Student: The target is the antirestriction protein from Burkholderiales: MPETTQAESLVPVARLVSDAERMDFLPFYFGPRLMALGEHEVYCWMGELCKDYRGGFWNFYEVSNGGFYMAPATAQRFQVAVEGNGFEGELSADAAGIVATLFTLSHLCFAEGAKGDGGAALVDSFHALRDFVSTHPEAALILRAID

The starting antibody Fv, with each chain numbered sequentially, is: VH: EVQLVQSGAEVKKPGASVKVSCKASGYDITDYEIYWVRQAPGQGLEWIGEIDPERGATNFNEKFKSRATLTVDTSTSTAYLELSSLRSEDTAVYYCARLGRRDYWGQGTLVTVSS VL: DIQMTQSPSSLSASVGDRVTITCKASQNVRRQLAWFQQKPGKAPKGLIRSASRLLSGVPSRFSGSGSGTDFTLTISSLQPEDFATYYCQQSYSTPWTFGQGTKVEIK

A model of the two together, with the target as the first chain:
Amino acid sequence: MPETTQAESLVPVARLVSDAERMDFLPFYFGPRLMALGEHEVYCWMGELCKDYRGGFWNFYEVSNGGFYMAPATAQRFQVAVEGNGFEGELSADAAGIVATLFTLSHLCFAEGAKGDGGAALVDSFHALRDFVSTHPEAALILRAID
Amino acid sequence: EVQLVQSGAEVKKPGASVKVSCKASGYDITDYEIYWVRQAPGQGLEWIGEIDPERGATNFNEKFKSRATLTVDTSTSTAYLELSSLRSEDTAVYYCARLGRRDYWGQGTLVTVSS
Amino acid sequence: DIQMTQSPSSLSASVGDRVTITCKASQNVRRQLAWFQQKPGKAPKGLIRSASRLLSGVPSRFSGSGSGTDFTLTISSLQPEDFATYYCQQSYSTPWTFGQGTKVEIK
Repeated sequence: MPETTQAESLVPVARLVSDAERMDFLPFYFGPRLMALGEHEVYCWMGELCKDYRGGFWNFYEVSNGGFYMAPATAQRFQVAVEGNGFEGELSADAAGIVATLFTLSHLCFAEGAKGDGGAALVDSFHALRDFVSTHPEAALILRAID
Repeated sequence: EVQLVQSGAEVKKPGASVKVSCKASGYDITDYEIYWVRQAPGQGLEWIGEIDPERGATNFNEKFKSRATLTVDTSTSTAYLELSSLRSEDTAVYYCARLGRRDYWGQGTLVTVSS
Repeated sequence: DIQMTQSPSSLSASVGDRVTITCKASQNVRRQLAWFQQKPGKAPKGLIRSASRLLSGVPSRFSGSGSGTDFTLTISSLQPEDFATYYCQQSYSTPWTFGQGTKVEIK
């Protein structure tokens, strides 16, 4: 087992947010000004990327490096198509949620309410989530989808 | 609901070791890192190290790396800090914490090192 | 080690005052800066992570800003329960170092 050194961080891990701790997830990560828009944009991106998406319950995930994402709470796999870069592929609900969250974060950074520290925090979360992807079983597909 | 409860105060002689326990309740201990800091009387805070309880991976302040051991017993939901070769300068309150969107701290364990 | 220097070391203020505490890092720490509150005889309590993200349950009168080497914690309207010592901490490069603290006293 490798020992972490001063120049190395612990490997990022994702944790499912419990029901008891869900209520303050969106206001913490998106901030109170953008939380409604952020949540809405994630669902909109999911619908845009995945024509077979029909709603349902979503899980919230925290990443130990400061990233976060949302993903449908289902075993269903989704056919993901990204018009801008031509990606087409099948992803788990977890991976599709990560893709939708990454698109949301990259676009929200330019929103009017994301000026200053709020926007900088969203940029930090985007990079942290993208760093986490390198450890995900579907990393290659996720990275192609967001390319 | 989430609680971190630490073991009681300890008095040790120079050269001895101390093992401070930190029992977690209200969540699965493997889900979050456990962070260890200390505070000498009348002084500021000093980071000791942290442990990923699921993987056992640790990250240490180099100052403590040769003398400190962090472990987790997942069957009892208890994290441990062991500090060896104690000196009078190690007299401090030792804290465990789960840091994140919500912070949870143990109540602190006073370790006194005196001859 | 990255040195974290807080200013002022202590201050006295009245209820309702705006209080600003600064924290300067000896090296660029990006936005990996946290603020903690500690009352006498108690464990620290996290207030802010990532320079500006307010932790759950922390009153909205607390805010943080900054990046790089210069950071501030602001209390917009000081309350009696805000009497405490405040610490910044960087988590960019190990060891994670704390500032020396700023003691806030209420007149």

Tutor: Every structure and binding outcome here is predicted from modelled complexes, not measured.

Student: Should heavy D31F + heavy Y104A be considered a gain-of-binding variant?

Tutor: No, predicted binding falls sharply. Heavy D31 originally makes a backbone hydrogen bond to target R15, and heavy Y104 grazes target E21. The variant has no reliable pose, so contacts cannot explain the loss.

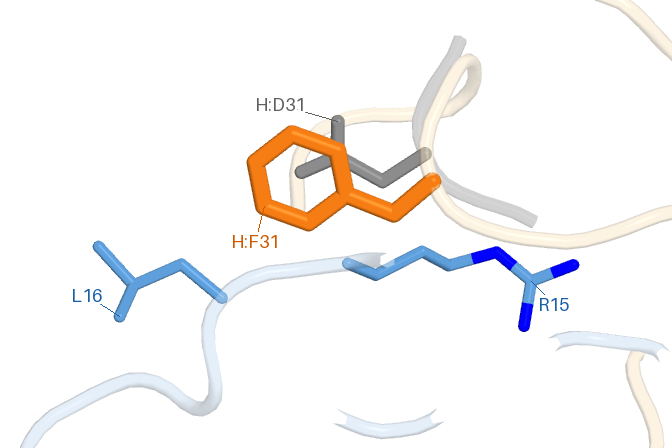
Heavy D31F overlaid on the earlier pose near target R15 and L16, with the old side chain gray, the new one orange and the target blue. In every panel, a dashed line is a polar contact in that particular model; the text follows the consensus of the predictions, so the two can differ.

Student: After heavy N59L + light T94A, does the binder bind more or less avidly?

Tutor: More avidly, the model suggests, and both changes stay. In CDR-H2, heavy L59 keeps asparagine's contact with target L10 and adds target E8, while light A94 gives up a hydrogen bond to target Q6's backbone. Leucine against leucine is a plausible gain, though neither change is isolated.

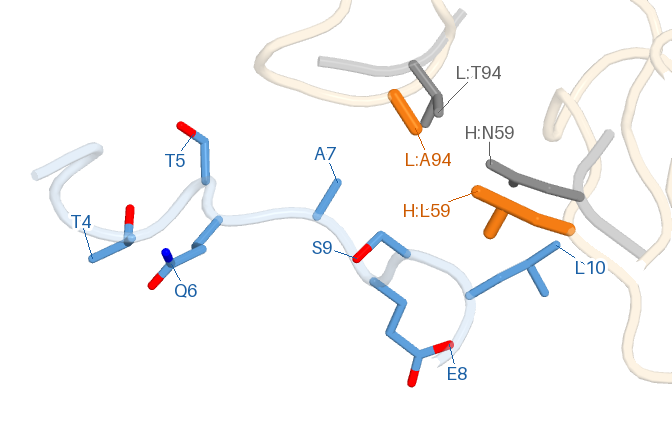
Heavy N59L + light T94A beside target Q6, A7, E8 and L10.

Student: Does light L55Y + light Y92L compromise binding relative to the best design so far?

Tutor: Yes, severely, by prediction. Light 55 only skims target F28 either way, and light L92 newly brushes target A7. Light S56 loses its hydrogen bond to target D24, but other contacts form, so the size of the drop is unexplained.

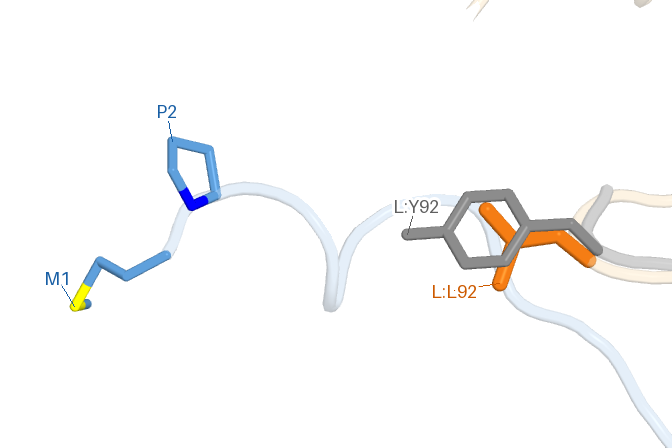
Light Y92L with target M1 and P2.

Student: How would binding shift if the binder took on heavy R101L?

Tutor: It is predicted to strengthen, and the change is kept. This CDR-H3 arginine forms salt bridges with target E21, D24 and E62, but also lies against target F25 and F28. Leucine gives up the bridges, keeps those rings and adds target V17 and Y29. Despite its acidic rim, this patch seems to prefer a hydrophobic occupant.

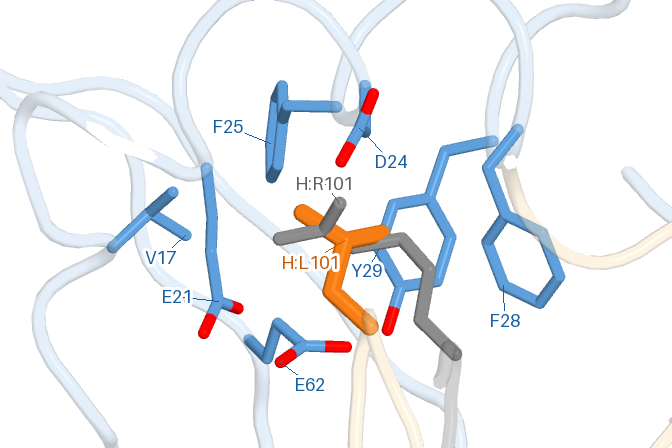
Heavy R101L among target V17, D24, F25, F28, Y29 and E62.

Student: Is heavy Y32G + heavy G100R a gain-of-binding variant?

Tutor: Yes, it gains predicted binding and becomes the best design so far. Heavy R100 hydrogen-bonds to the backbone of target R15 and L16 and pairs with target E62, which glycine hardly reaches. Heavy 32 loses its packing against target R15, which now bridges to heavy E33 and D52. Removing the tyrosine may make room for this arrangement.

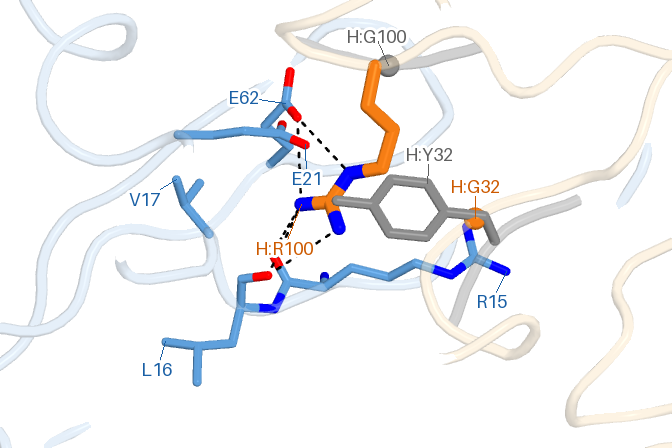
Heavy Y32G + heavy G100R near target R15, L16 and E62.

Student: After heavy L101K + light R49I, is binding more or less avid?

Tutor: Much less avid, the model says, and the pose moves. Heavy K101 bridges to target E21 and E62, but loses target V17 and F25 and approaches the positive target R15. Framework position light 49 contacts target F28 either way, so I suspect the lysine.

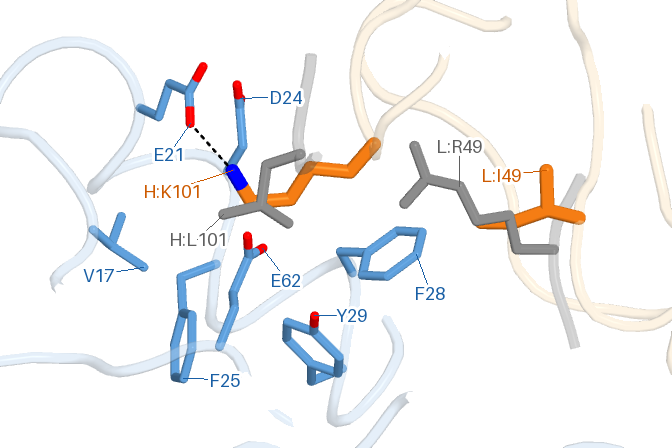
Heavy L101K + light R49I with target E21, F25, F28 and E62.

Student: Does heavy G32Y + heavy L59N compromise binding?

Tutor: Yes, the predicted loss is large. Heavy N59 lets go of target E8, S9 and L10. Heavy Y32 hydrogen-bonds to target S18 and E21, but heavy R100 loses its bonds to the target backbone, perhaps through crowding. Either reversal could be responsible.

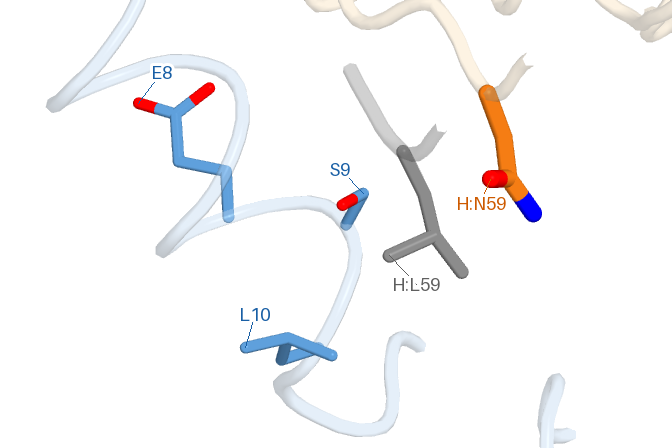
Heavy L59N beside target E8, S9 and L10.

Student: How would binding shift with heavy R100K + heavy L101K?

Tutor: It is expected to weaken greatly. Heavy K100 keeps the salt bridge to target E62 but not the backbone bonds, which arginine's broader head is better suited to make. Heavy K101 again puts charge against the target's aromatic patch. Matching the nearby acids appears insufficient.

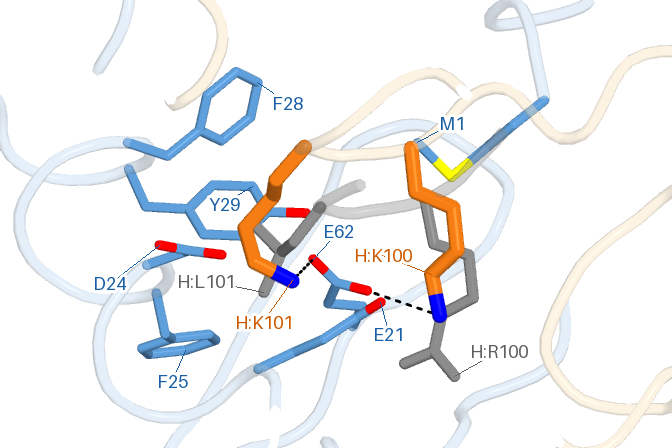
Heavy R100K + heavy L101K with target E21, D24, F25, F28 and E62.

Student: Should heavy E33N + light S52T count as a gain of binding?

Tutor: No, predicted binding is about neutral, so neither is kept. Heavy N33 replaces a salt bridge to target R15 with a hydrogen bond, and light T52 rests on target D117 as serine does. A neutral polar partner may suffice at heavy 33.

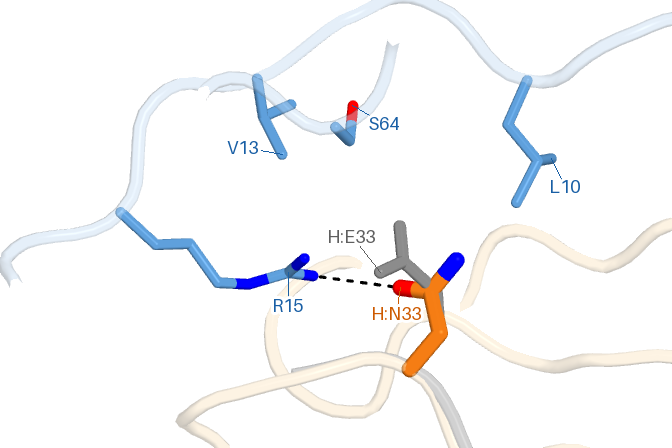
Heavy E33N near target L10, V13 and R15.

Student: After heavy R100S + light A94G, does it bind more or less avidly?

Tutor: Less avidly, by prediction. Heavy S100 hydrogen-bonds to target R15 and E62, but lacks arginine's packing and salt bridge. Target R15 also exchanges heavy E33 and D52 for heavy D31. Light G94 loses only a faint touch on target E8, so the serine is the likelier cause.

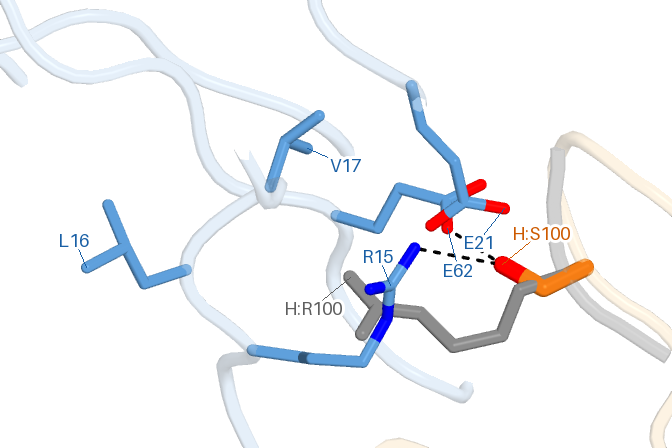
Heavy R100S with target R15, L16 and E62.

Student: Does heavy R100G + light S52T compromise binding?

Tutor: Yes, heavily, in the model. Heavy G100 merely grazes target E21, leaving none of arginine's contacts with target R15, L16 and E62. Light T52 still meets target D117 and seemed harmless earlier, which points to the missing arginine.

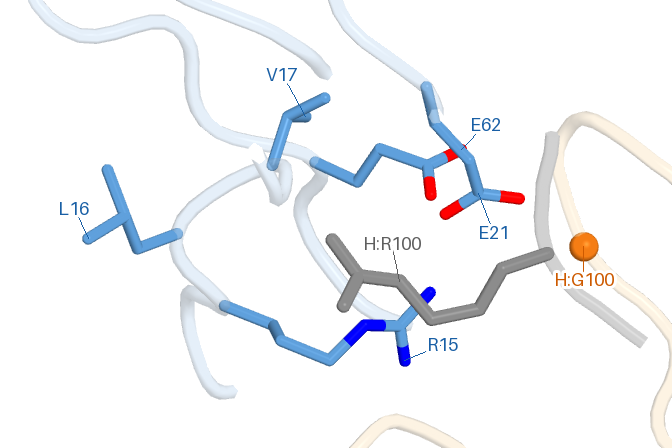
Heavy R100G with target R15, L16, E21 and E62.

Student: How would binding shift with heavy R102K + light S52D?

Tutor: It is predicted to weaken. Heavy K102 keeps the salt bridge to target D24 but loses the hydrogen bond to target A20's backbone. Light D52 places a negative charge beside target D117, whose backbone bond from light R31 disappears. Repulsion is plausible, but both changes may contribute.

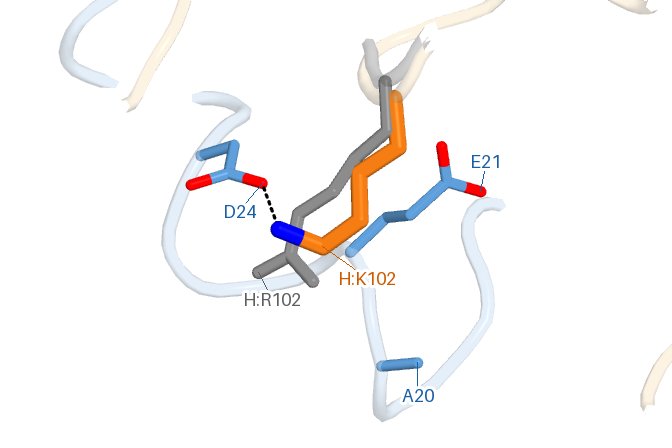
Heavy R102K beside target A20, E21 and D24.

Student: Is heavy G32L + heavy Y104P a gain-of-binding variant?

Tutor: No, it loses a great deal of predicted binding. Beforehand, heavy G32 lightly touches target R15 and heavy Y104 hydrogen-bonds to target E21. Proline cannot make that side-chain bond and might distort CDR-H3, but no dependable pose emerges to explain the result.

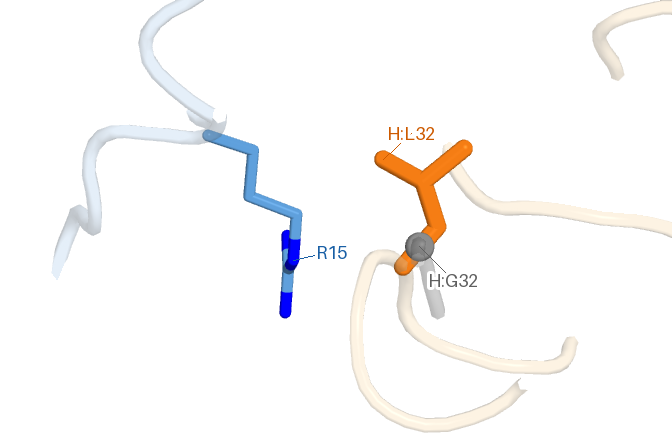
Heavy G32L overlaid on the earlier pose near target R15.

Student: After heavy Y104K + light A94Y, is binding more or less avid?

Tutor: Less avid, the prediction indicates. Heavy K104 loses tyrosine's hydrogen bond to target E21 and finds no lasting partner, despite its complementary charge. Light Y94 lies against target S9, where alanine only brushes target E8. The new packing may fail to offset the lost bond.

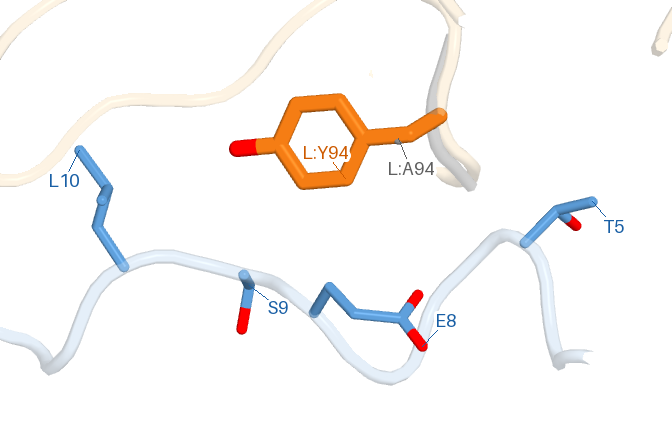
Light A94Y near target E8, S9 and L10.

Student: Does light S93A compromise binding?

Tutor: No, it roughly matches the best design so far in predicted binding, without replacing it. This CDR-L3 serine has no stable target contact and alanine just skims target A7, so the hydroxyl seems dispensable.

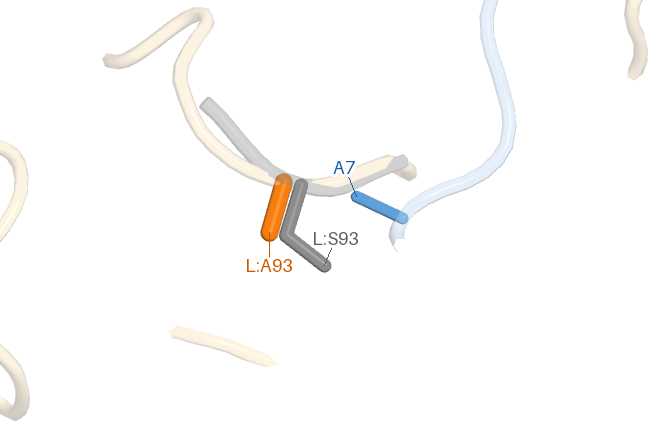
Light S93A beside target A7.

Student: How would binding shift with heavy L101K alone?

Tutor: It is expected to weaken sharply. Lysine bridges to target E21 and E62 and still touches target F25 and F28, but loses target V17. Neighbouring heavy R100 also loses its bonds to the backbone of target R15 and L16. Partly burying a charge here seems costly and may disturb the loop.

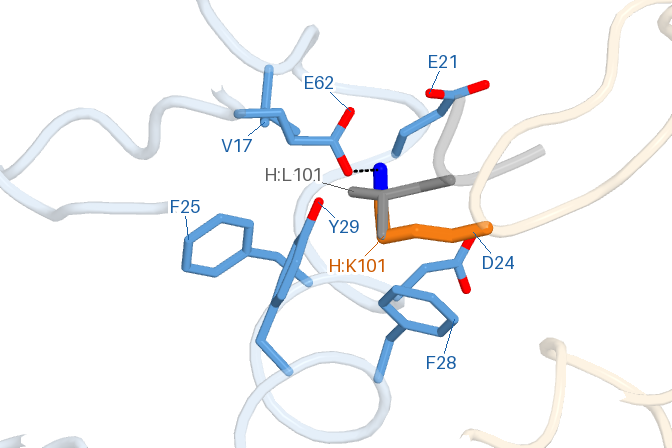
Heavy L101K among target V17, E21, F25, F28 and E62.

Student: Should light L54M count as a gain of binding?

Tutor: No, computed binding is essentially unchanged, and it is not kept. Both hydrophobic side chains make only glancing contact with target F28, so this CDR-L2 swap probably alters little.

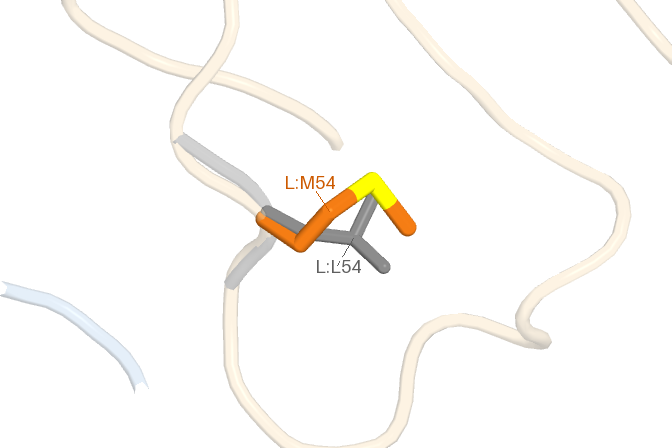
Light L54M, with no target residue close enough to draw.

Student: Which design is best overall?

Tutor: The one with heavy Y32G + heavy N59L + heavy G100R + heavy R101L + light T94A. It has a confidently modelled interface and far better predicted binding than the start: VH: EVQLVQSGAEVKKPGASVKVSCKASGYDITDGEIYWVRQAPGQGLEWIGEIDPERGATLFNEKFKSRATLTVDTSTSTAYLELSSLRSEDTAVYYCARLRLRDYWGQGTLVTVSS VL: DIQMTQSPSSLSASVGDRVTITCKASQNVRRQLAWFQQKPGKAPKGLIRSASRLLSGVPSRFSGSGSGTDFTLTISSLQPEDFATYYCQQSYSAPWTFGQGTKVEIK

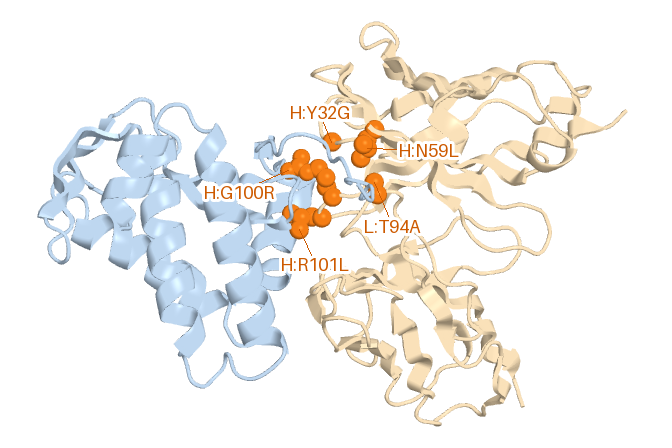
The final complex, with the target pale blue, the binder pale orange and side chains differing from the start as orange spheres.

Student: What does this target want from a binder?

Tutor: The predictions favor a CDR-H3 that combines hydrophobic packing with well-placed charge. Heavy 101 wants leucine against target V17, F25 and F28. Heavy 100 wants arginine, reaching target E62 and the backbone of target R15 and L16. Leucine at heavy 59 against target L10 and glycine at heavy 32 are also favored, though each arrives with another change.

Around these, the best model pairs heavy R98 and Y104 with target E21, heavy R102 with target D24, and heavy E33 and D52 with target R15. Light R31 bridges to target D117 and D124, and light R53 lies on target F28, Y29 and A121. Conservative changes at light 54 and 93 look tolerated.

The predictions most clearly disfavor lysine at heavy 101. From paired changes, they also caution against replacing heavy R100 or Y104, adding bulk at heavy 32, or putting an acid at light 52 beside target D117.